Scientist: The target is a YCII-related domain-containing protein from unclassified Elusimicrobiota.

Target sequence: MVYVITMKMKEGKTFEPGVIQRHVEHLRSLDDNGRLVVCGPFKDGKGGMVVLRAQSQEEAEGMAKQDPFVAEGFEDYEVRELVAANRNNNYLLDSKQA

Starting minibinder: SLLKSEHNPEVREIRKKILALAKPEDDTNEEIKQLFFQLIEELAEVFGPNKRAVTDAYTVVEYSFIFLGGKKITEKQAEELIDFLIELLEKNQ

Backbone model:
Amino acid sequence: MVYVITMKMKEGKTFEPGVIQRHVEHLRSLDDNGRLVVCGPFKDGKGGMVVLRAQSQEEAEGMAKQDPFVAEGFEDYEVRELVAANRNNNYLLDSKQA
Amino acid sequence: SLLKSEHNPEVREIRKKILALAKPEDDTNEEIKQLFFQLIEELAEVFGPNKRAVTDAYTVVEYSFIFLGGKKITEKQAEELIDFLIELLEKNQ
């Protein structure tokens, strides 16, 4: 299943270079384990997104809490399951299950 | 060490340029970012290139400027980033 983690900077926080590096290492670990779909900071500087493969909402929330941006107290997060729509399922049009 | 990088004339000059441009009244963030990229390349020459460390350094600089959200980088933020890059590239040679 696919989960979208959105992250927002807490009021009064600014990123330090060290936590950014630790965040990138966390992303590499997720990617190496086949969990990372896509990620990145938003261009407006107000947060970012990490899209993950996980077995449950609970597992996805655990993965979000382990992100250094969250664990070290820089960002709040929200986790939402995404029903994937792409070329392979014709953007959900092939899903004719009632 | 810090003394090794600070004795390199190219590293020292780039550091001076970054800090001189980190002023509240100037719109110089893009120029400062490009100087940070040059600093990474000079530090890699001083400490020996390491592809992972150089990639991390470029990424940290990009993220740092994105998270400013259009605000001007301060001298304190620039110093912290300079010090971080020196440590990163020194320890990963």

Colleague: All the structures and binding effects here are computed predictions, not laboratory measurements.

Scientist: The first candidate is Y63W, in the binder's third helix, where the tyrosine rests against the target's I20 and P41. True or false: predicted binding falls below that of the starting design.

Colleague: False; it is predicted to bind better and becomes the parent sequence. The tryptophan keeps those contacts and reaches the target's H23, L27, G40 and F69. Its larger ring probably fills a mostly nonpolar space between helix and strand more completely.

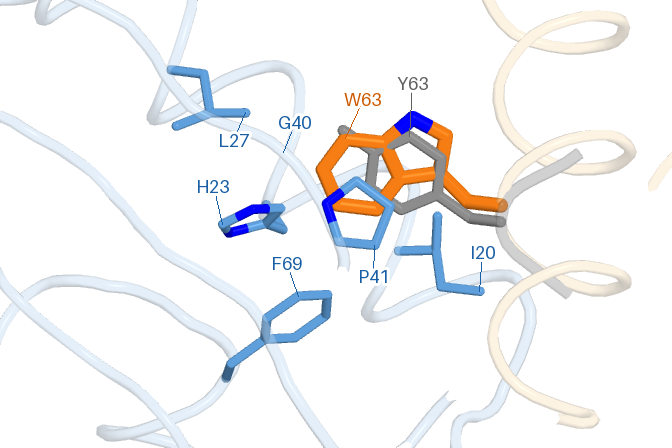
Y63W beside target I20, H23, L27, G40, P41 and F69, with the old side chain gray, the new one orange and target residues blue. Here and below, any dashes link polar atoms that lie close in one sampled model; a bond that most other predictions lack is treated as absent in the text.

Scientist: E45K reverses a charge in the binder's second helix, where the glutamate has no lasting target contact. Does it improve predicted binding?

Colleague: Yes, the model favors it, and it carries forward. The lysine makes no lasting contact either, so the interface doesn't explain the gain.

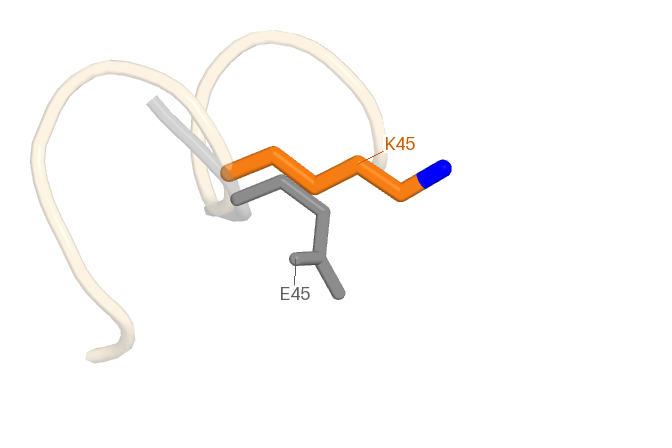
E45K, with no target residue near enough to draw.

Scientist: Next come H7K, K16E, D26G and S64A. The first three sit away from the target, while S64 grazes its I20. Do they hurt predicted binding?

Colleague: No, they help in the model, and all join the parent sequence. A64 still only grazes the target's I20, and the others remain out of contact. Alanine generally suits a helix better than serine, but no single mutation can be credited.

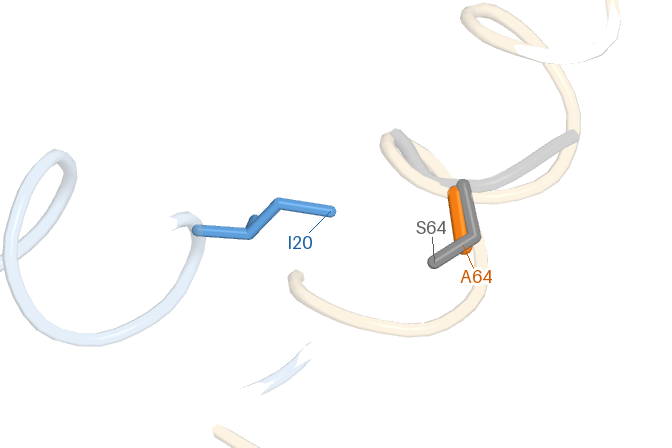
S64A beside target I20.

Scientist: Consider D56H, E80Y, L81M and L88Y. D56 forms a salt bridge with the target's R28, near its like-charged E25. In the fourth helix, L81 contacts target P17, E80 brushes it, and L88 brushes target Q21. True or false: this candidate is predicted to bind less well than the parent sequence.

Colleague: True, so it is dropped. H56 hydrogen-bonds to the target's Q21 and R28, Y88 settles against Q21, and positions 80 and 81 keep similar contacts. But the salt bridge goes, as do binder R52's contact with target R28 and binder W63's with target F69. Those losses may outweigh the additions.

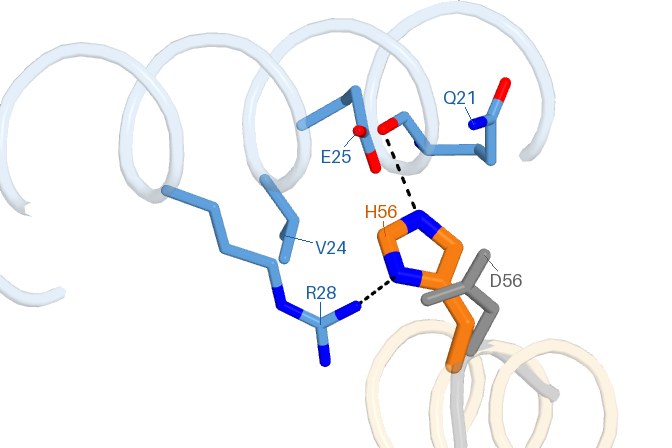
D56H with target Q21, V24, E25 and R28.

Scientist: F84I changes a ring in the binder's fourth helix that lies across the target's P17, G18 and Q21. Is that a predicted improvement?

Colleague: No, a large predicted regression, and the parent sequence stays. Isoleucine still touches the target's P17 and G18 but loses Q21. Glycine leaves a helix surface exposed, and a flat ring probably covers that patch better than a short, branched side chain.

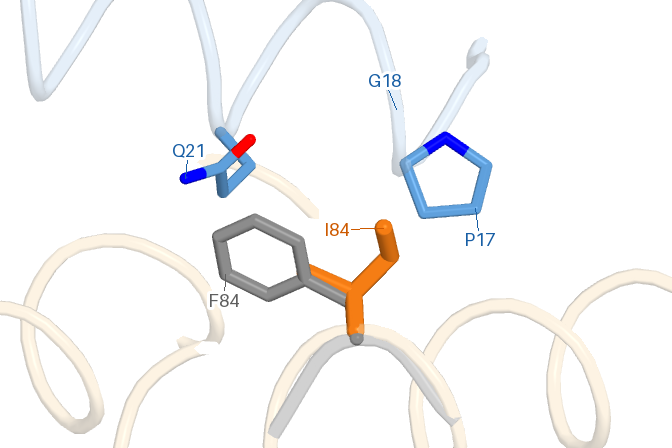
F84I with target P17, G18 and Q21, the old binder laid onto the new pose.

Scientist: Does V60Y hurt predicted binding? The valine, in the third helix, nestles against the target's P17, I20 and Q21.

Colleague: Yes, badly in the model, so valine stays. Tyrosine trades the target's P17 for V24, while binder T59 loses V24 and binder W63 loses target G40. The ring seems too bulky here and probably displaces its neighbors.

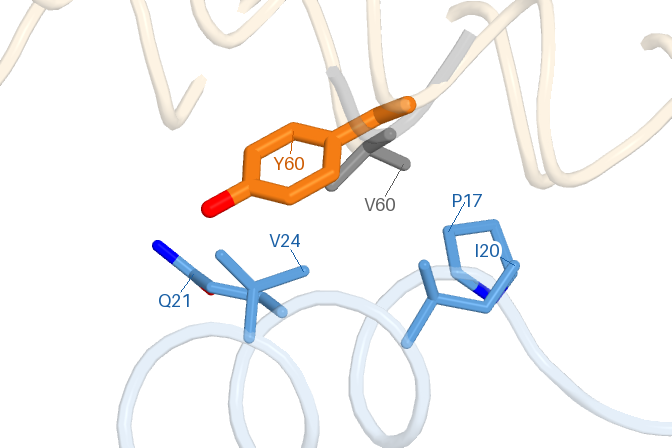
V60Y with target P17, I20, Q21 and V24.

Scientist: Now R52V, I66F and F84W. R52 lies against the target's R28 despite their shared charge, I66 touches its P41, and F84 covers its P17, G18 and Q21. True or false: predicted binding weakens.

Colleague: True, and none is kept. W84 preserves the phenylalanine's contacts and F66 adds target K43, but V52 has no steady partner and binder F67 loses target G45. This candidate alone can't show which mutation is responsible.

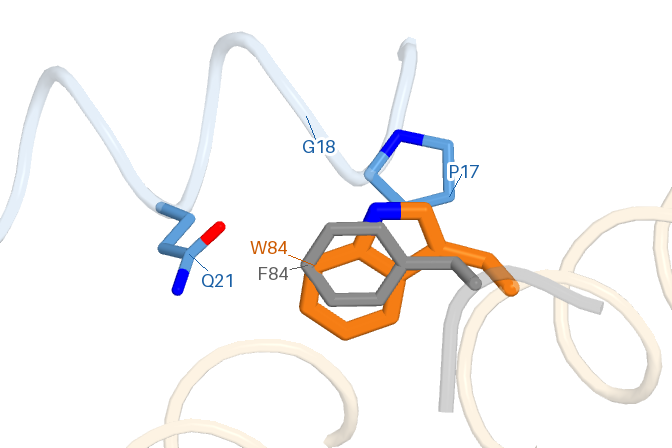
F84W with target P17, G18 and Q21.

Scientist: What about I66F alone, replacing the isoleucine against target P41? Does it improve on the parent sequence in the model?

Colleague: No, it is a predicted regression and is set aside. F66 touches the target's P41 and K43, but binder F67 loses P41 and G45. The new ring apparently unseats its neighbor, which could also account for the previous result.

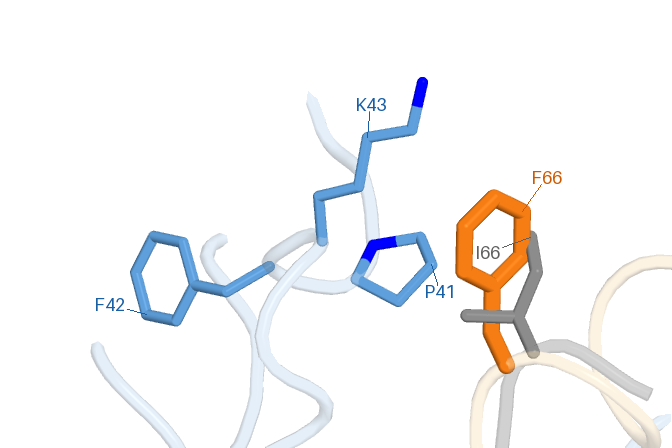
I66F with target P41, F42 and K43.

Scientist: Another candidate combines R52Y, D56S, A64R and F84L. R52 and D56 engage the target's R28, A64 skims its I20, and F84 spans its P17, G18 and Q21. Do these hurt predicted binding?

Colleague: Yes, severely, and the parent sequence stands. The model cannot place this binder reliably, so there are no contacts to interpret. Removing both the salt-bridging aspartate and the ring at 84 is a plausible cause.

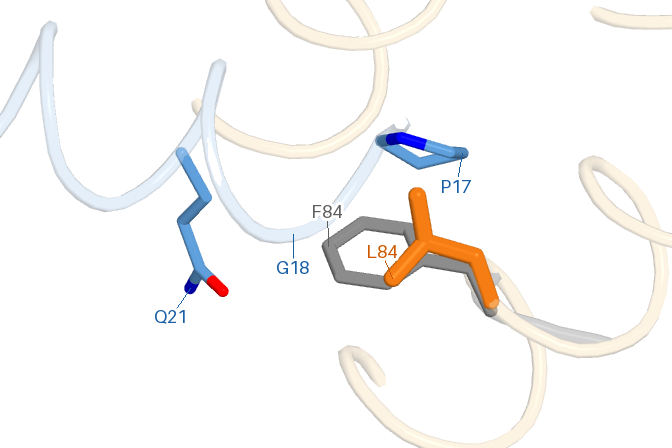
F84L with target P17, G18 and Q21, the variant laid onto the earlier design's pose.

Scientist: T55I replaces a third-helix threonine that only just reaches the target's R28. True or false: the binder is now predicted to bind less well.

Colleague: False; it is predicted to bind about as well, and the parent sequence keeps threonine. Isoleucine makes no steady target contact, suggesting this peripheral position contributes little.

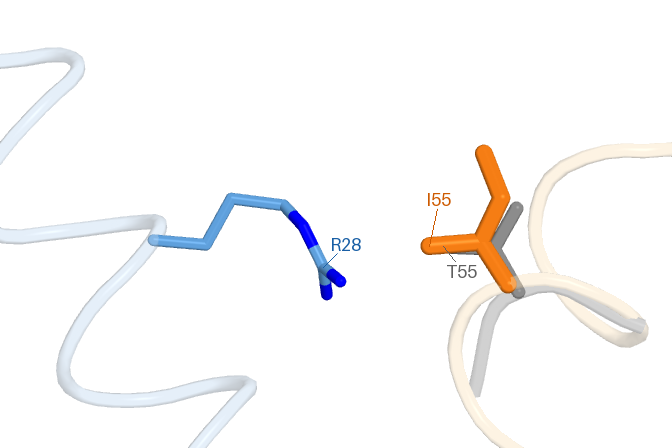
T55I beside target R28.

Scientist: Take D56E, E80K, L81I and F84L. D56 pairs with the target's R28, E80 and L81 border its P17, and F84 covers its P17, G18 and Q21. Is this a predicted improvement?

Colleague: No, a large predicted regression, so it is discarded. K80 gains a salt bridge to the target's E16, and I81 adds its F15. However, E56 hydrogen-bonds to target Q21 and loses the bridge to R28, while L84 retains only P17. The new charge pair apparently can't offset the accompanying changes.

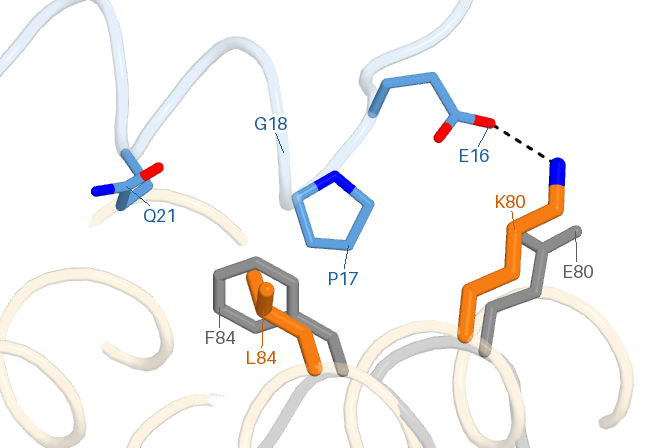
F84L and E80K with target E16, P17, G18 and Q21.

Scientist: Next are P24S, G48Q and F67Y. The first two lie in binder loops clear of the target, while F67 contacts its F15, I20, P41, G45 and F69. Do they hurt predicted binding?

Colleague: No, they help in the model, and this becomes the parent sequence. Y67 gives up the target's I20 but adds M9 and G47. Binder D56 gains a hydrogen bond to target Q21, while binder W63 loses target F69. Tyrosine's extra reach may suit this site, although the loop mutations, still out of contact, could contribute.

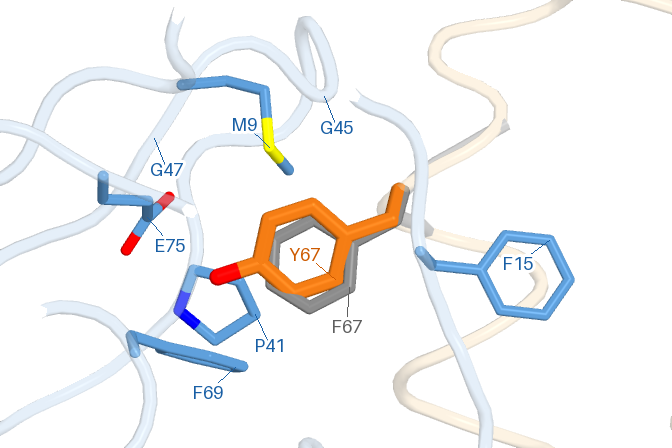
F67Y with target M9, F15, P41, G45, G47, F69 and E75.

Scientist: Now E13A, R15G, F36H and T55I. The first three, in the binder's first two helices, have no steady target contact, and T55 grazes target R28. True or false: predicted binding drops.

Colleague: False; predicted binding improves, and all four carry forward. I55 merely grazes the target's R28 and the rest stay clear, so contacts offer no explanation. T55I alone was neutral earlier, which hints that the others or the combination matter.

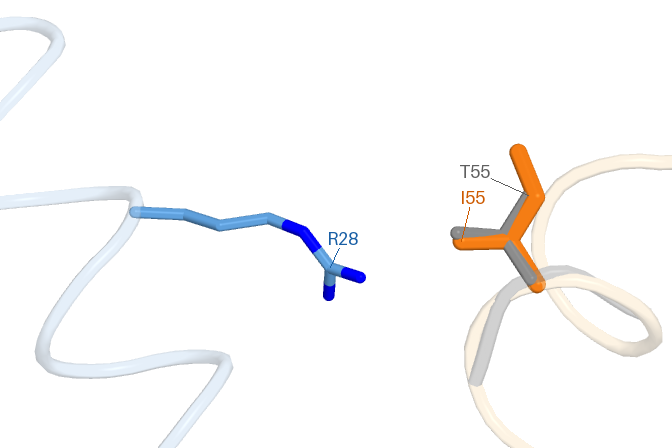
T55I next to target R28.

Scientist: K45E restores the binder's original glutamate, replacing a lysine with no steady target contact. Does it improve predicted binding?

Colleague: No, the prediction is neither better nor worse, so lysine stays. Glutamate makes no steady contact either, though binder Y67 loses target M9. The earlier benefit of lysine may have depended on the surrounding sequence.

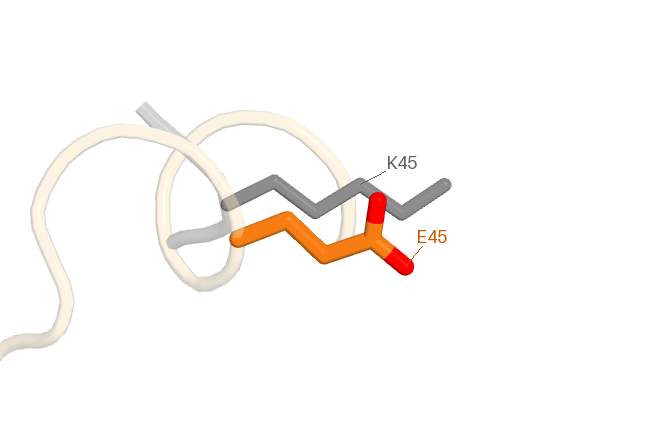
K45E, with no target residue within drawing range.

Scientist: Do V60E, A64R, Y67F and L81I hurt predicted binding? V60 meets the target's P17, I20 and Q21, and A64 now meets its F15. Y67 contacts its M9, P41, G45, G47 and F69, and L81 its P17.

Colleague: Yes, greatly in the model, and none is retained. E60 keeps only the target's I20, R64 and I81 lose steady contact, and F67 shifts to target F15, I20 and P41. Putting charges into a largely nonpolar interface is a likely cost, though no mutation is isolated.

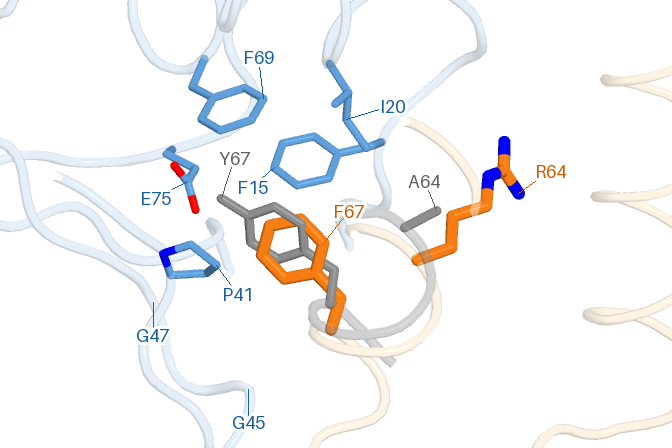
Y67F and A64R with target F15, I20, P41, G45, G47, F69 and E75.

Scientist: Consider V60A, F84L and L88A. V60 and F84 both press on the target's P17 and Q21, and L88 lightly touches Q21. True or false: this candidate is predicted to bind less well.

Colleague: True, far less well by prediction, so the parent sequence is unchanged. No trustworthy bound arrangement emerges. Shrinking these side chains together probably removes too much of the surface that grips the target's helix.

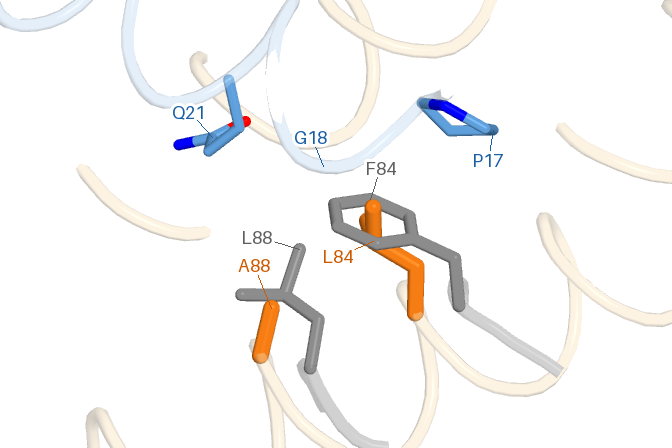
F84L and L88A with target P17, G18 and Q21.

Scientist: Which design comes out best overall?

Colleague: The candidate that added E13A, R15G, F36H and T55I. It is predicted to bind far better than the start, with a confidently modelled interface.

Its sequence is: SLLKSEKNPEVRAIGEKILALAKSEGDTNEEIKQLHFQLIEELAKVFQPNKRAVIDAYTVVEWAFIYLGGKKITEKQAEELIDFLIELLEKNQ

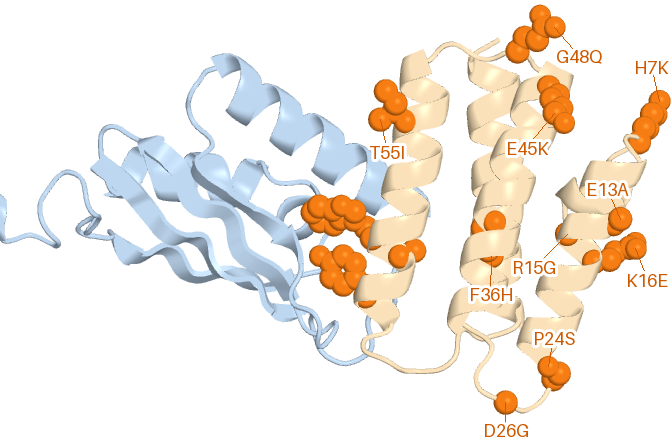
The whole final complex, target pale blue and binder pale orange, with side chains that differ from the start as orange spheres.

Scientist: What does this target want from a binder?

Colleague: The predictions favor mostly nonpolar packing from the binder's third and fourth helices. A compact valine at 60 and a flat phenylalanine at 84 grip the target around P17 and Q21, supported by leucine at 81. Tryptophan at 63 spans the target's I20, H23, V24, L27 and P41. An aromatic ring at 67, tyrosine in the best design, reaches its M9, P41, G45, G47 and F69. At the edge, aspartate at 56 pairs with target R28, and every candidate replacing it fares worse in the model, always alongside other mutations.

The predictions argue against bulky rings at binder positions 60 and 66 and aliphatic replacements at 84. Less certainly, they disfavor charges at 60 and 64. Favor side chains that fit without unseating their neighbors, because a new contact can come at the expense of an existing one.